Interviewer: A tryptophan on one of the target's helices stands out at this site, amid aliphatic and charged side chains. The target is a eukaryotic chromo domain-containing protein, possibly just one domain of it: MAGAAVENGGEDKRAAEGGMNADESPYSEGDRVMIPLHSLIYEAKIEKSAFDSKNGWKYFVHYMGWNKKYDEWMPYASLKKFDDSVKLTKPRQQGAQQKKRKREVSDEDFENMCKISLPTLMKNKLVEEWDAITRDGKLIDLPKTKEATVGQILAQFEELVESREPWPEICSGLKGYFNKTLKTMLLYPQEREQADKLLKGKTLPSDVYGAEHLVRLFLKLPAILPYTNLNEESLVALVARLQSIVTFIKEQAATLYDEL

The starting binder is a nanobody, numbered sequentially: QVQLVESGGGLVQAGGSLRLSCAASGYISSIDYTGWYRQAPGKERELVAGISNDDGSTYYADSVKGRFTISRDNAKNTVYLQMNSLKPEDTAVYYCAAFDLIAWMQAYWGQGTQVTVSS

How does it sit?

Designer: Its CDR3 covers that tryptophan, W130, and reaches target Y188 and K220, while CDR1 and CDR2 meet T120, K123 and N124. Every structure and outcome here comes from computation, with nothing measured in a lab.

Interviewer: What does Y59→W do in CDR2?

Designer: Predicted affinity rises sharply, and this variant becomes the template. Both rings lie against target N124, but the pose shifts: binder Y33 now packs there too, and binder S57 loses its hydrogen bond to T120. The larger indole may seat the binder better along this helix.

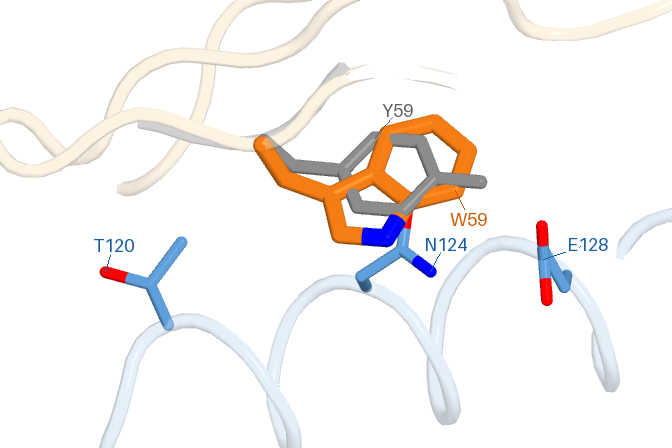
Y59→W near target T120, N124 and E128, with the old side chain gray, the new one orange and target residues blue. Dashes in these pictures mark polar contacts in a single prediction; a bond that most other predictions lack is treated as absent in the text.

Interviewer: And S57→G, in the same loop?

Designer: It scores above the template and replaces it. Serine and glycine both only graze target T120, but binder W59 gains a hydrogen bond to N124 and contact with E128, and binder M105 meets V127. Glycine's flexibility may let the loop settle.

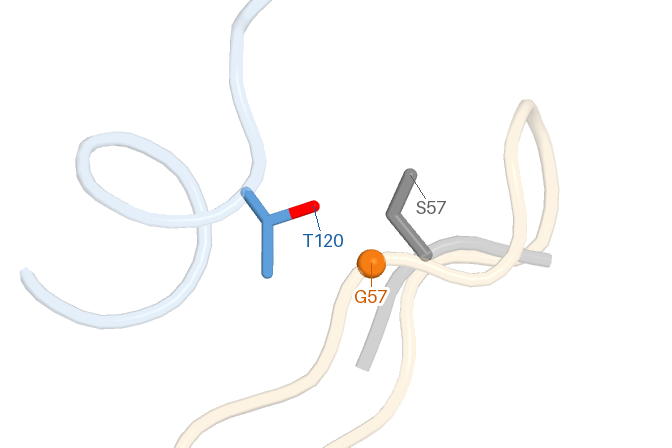
S57→G beside target T120.

Interviewer: What about W104→F in CDR3?

Designer: Predicted affinity holds steady, so the template stays. Phenylalanine keeps tryptophan's contacts with target L186, Y188, R216 and K220 and adds L187. A smaller ring seems sufficient.

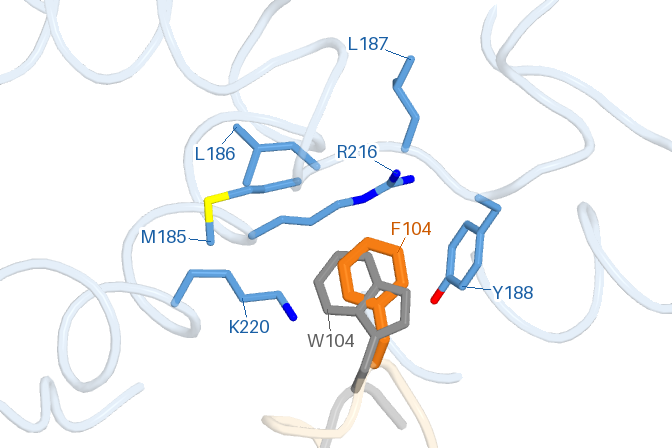
W104→F among target L186, L187, Y188, R216 and K220.

Interviewer: And F99→L, also in CDR3?

Designer: That mutation is predicted to destabilize the complex severely. Phenylalanine rests on target V127 and W130, whereas leucine reaches only V127, and binder W59 loses its hydrogen bond to N124. Hydrophobicity alone appears insufficient; reaching W130 probably takes a ring.

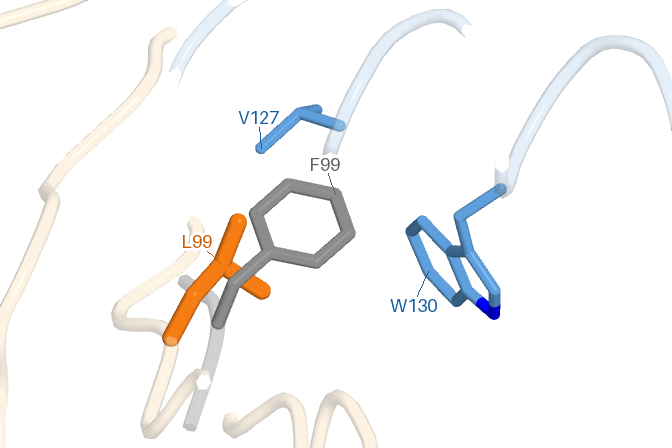
F99→L against target V127 and W130.

Interviewer: Suppose Y33→Q, G57→Y and F99→L come together?

Designer: The variant scores far below the template. With no reliable pose, its contacts can't be read. It removes the CDR1 tyrosine lying on target K123, N124 and V127 and adds bulk near T120, but F99→L is costly even alone, so the other mutations can't be judged.

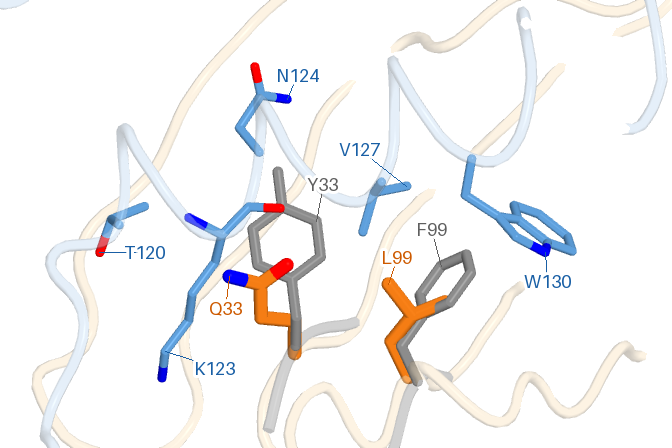
Y33→Q and F99→L, laid onto the template's pose, near target K123, N124, V127 and W130.

Interviewer: How about Y33→M, W59→H and W104→L?

Designer: Predicted affinity falls steeply. Methionine keeps only target K123, giving up V127 and the hydrogen bond to N124. Histidine still bonds to N124 but misses E128, and leucine gains L187 while leaving L186 and K220. Shrinking the rings around N124 is a plausible cause, though no mutation is isolated.

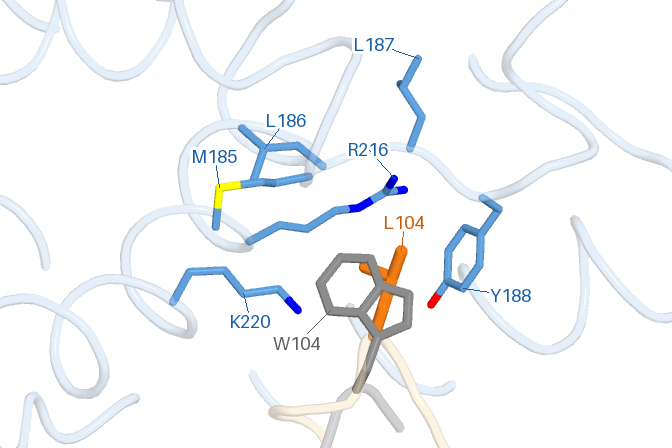
W104→L among target L186, L187, Y188, R216 and K220.

Interviewer: What happens with S52→T in CDR2?

Designer: Predicted affinity decreases. Serine touches target T120 and hydrogen-bonds to K123; threonine touches both without that bond. Binder D32 and W59 also lose their bonds to K123 and N124. The added methyl may crowd a tight spot.

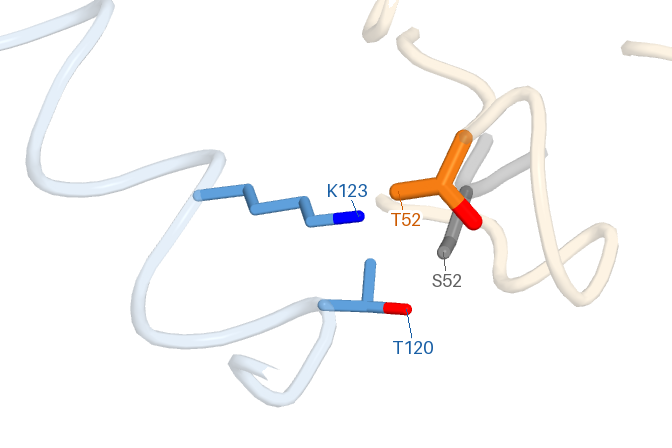
S52→T beside target T120 and K123.

Interviewer: And D32→Y, F99→Y and L101→Q, across CDR1 and CDR3?

Designer: Together they score below the template. Y32 trades a backbone hydrogen bond to target K123 for packing on K123 and L219, while Y99 keeps V127 and W130. Q101 leaves K123 and bonds to the backbone of L219. The pose shifts, taking binder M105 off L126 and V127. A polar residue at 101 may suit this greasy patch poorly, but the effects can't be separated.

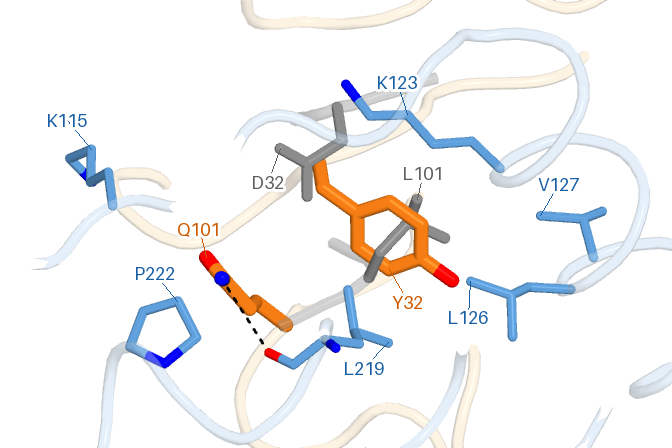
L101→Q and D32→Y near target K115, K123, L126, V127 and L219.

Interviewer: What does S52→E give?

Designer: A large decrease in predicted affinity. No dependable pose emerges to compare with serine's contacts at target T120 and K123. Glutamate might seem a natural partner for that lysine, but it probably lacks room.

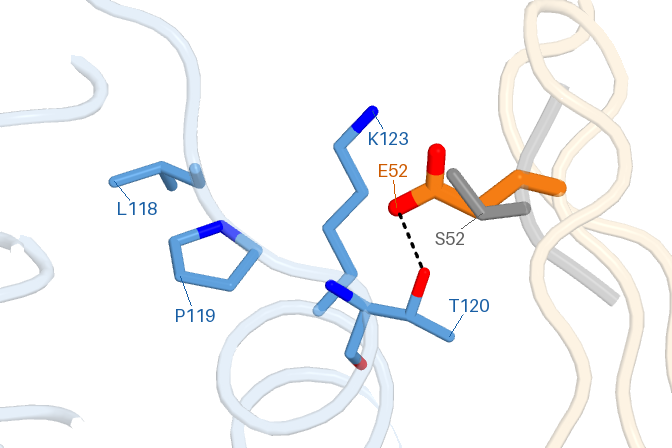
S52→E near target P119, T120 and K123.

Interviewer: And D55→N in CDR2?

Designer: The variant scores about level with the template, which remains. Aspartate only brushes target T120, while asparagine hydrogen-bonds to it, as do binder S52 and G57. However, S52 loses its bond to K123 and W59 its bond to N124, so gains and losses may cancel.

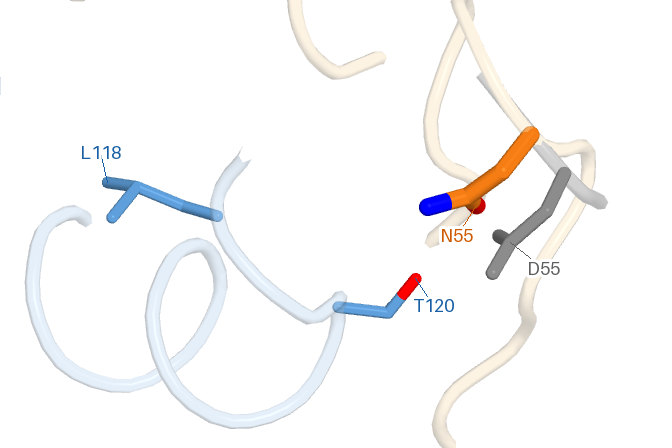
D55→N near target L118 and T120.

Interviewer: What about W104→I?

Designer: Predicted affinity is essentially unchanged, and the template stands. Isoleucine gives up the packing on target L186, Y188 and R216 and hardly reaches K220. That patch apparently contributes less than its contacts suggest.

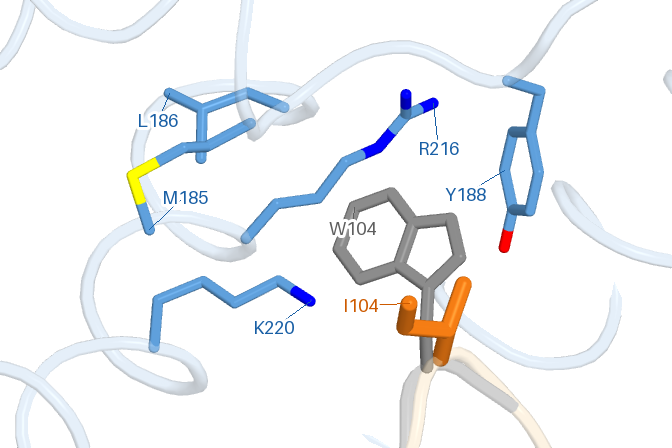
W104→I near target L186, Y188, R216 and K220.

Interviewer: How do S52→G, L101→F and A107→V fare?

Designer: The combination is predicted to stabilize the complex, and becomes the template. G52 gives up serine's bond to target K123, but its backbone bonds to T120, as do binder D55 and G57. F101 adds L126 and V127 to leucine's K123 and L219, and V107 lies on W130 as alanine does. A closer CDR2 and fuller hydrophobic packing could both help; no single mutation can take the credit.

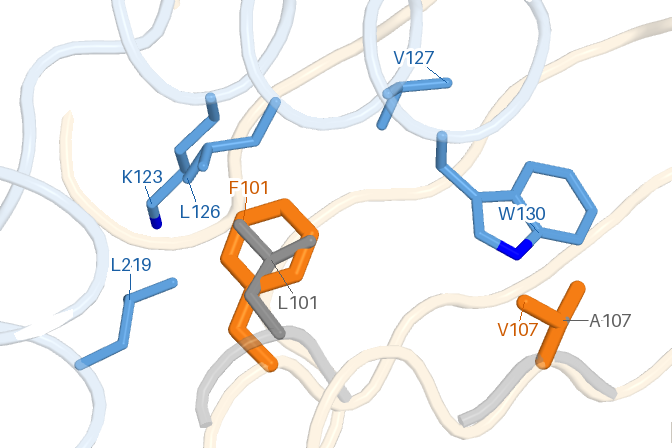
L101→F and A107→V, with the old binder laid onto the new pose, near target K123, L126, V127, W130 and L219.

Interviewer: And Y27→W in CDR1?

Designer: It scores much like the template and isn't kept. Either ring rests on target K69, so the extra size seems to add nothing.

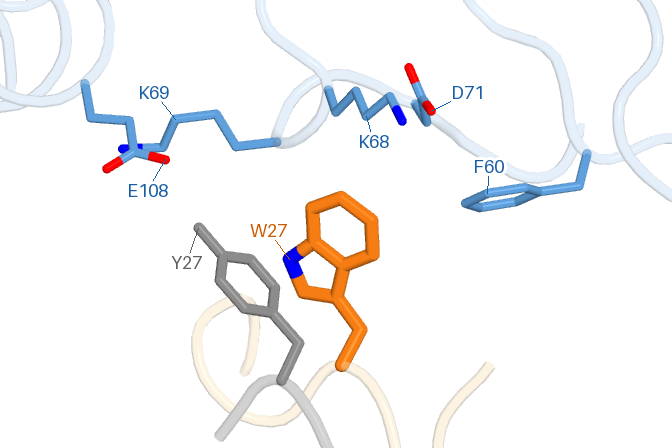
Y27→W beside target K69.

Interviewer: What does W104→F do on this template?

Designer: Predicted affinity barely moves, so tryptophan stays. Phenylalanine keeps target Y188, R216 and K220 while losing H38 and L186, which again suggests a tolerant position.

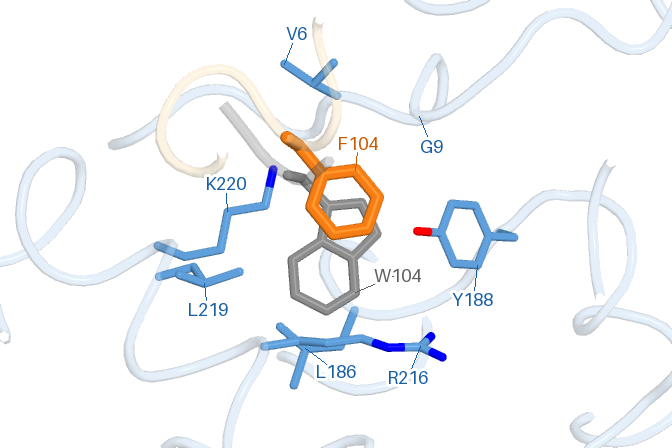
W104→F near target L186, Y188, R216 and K220.

Interviewer: Which design is best overall?

Designer: The one carrying Y59→W, S57→G, S52→G, L101→F and A107→V. It scores far above the start, with a confidently predicted interface: QVQLVESGGGLVQAGGSLRLSCAASGYISSIDYTGWYRQAPGKERELVAGIGNDDGGTWYADSVKGRFTISRDNAKNTVYLQMNSLKPEDTAVYYCAAFDFIAWMQVYWGQGTQVTVSS

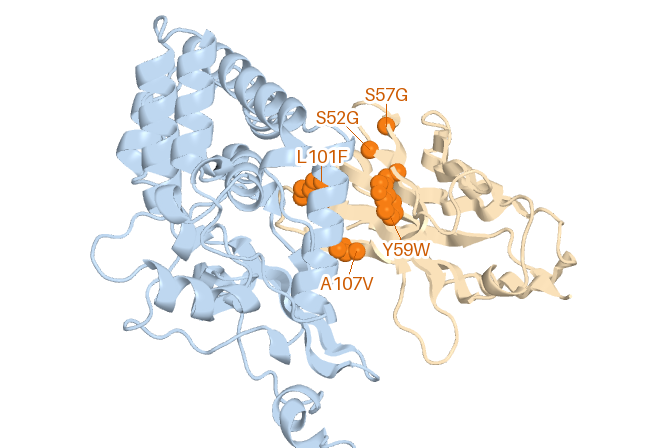
The final complex, with the target pale blue, the binder pale orange and side chains that differ from the start as orange spheres.

Interviewer: So what does this target want from a binder?

Designer: The predictions favor aromatic rings along its helix from K123 to W130. The clearest cases are binder W59 on N124 and F99 on V127 and W130. Y33 and F101 fit the pattern, though they change only alongside other mutations. Near target T120, small residues are favored: glycine at binder 57, and serine or glycine at 52. Binder D54 pairs with K123 and R45 with D131, but neither is varied. Positions 27, 55 and 104 tolerate the single swaps tried, without gain. The predictions argue against branched or long side chains at 52, and against trading the ring at 99 for leucine.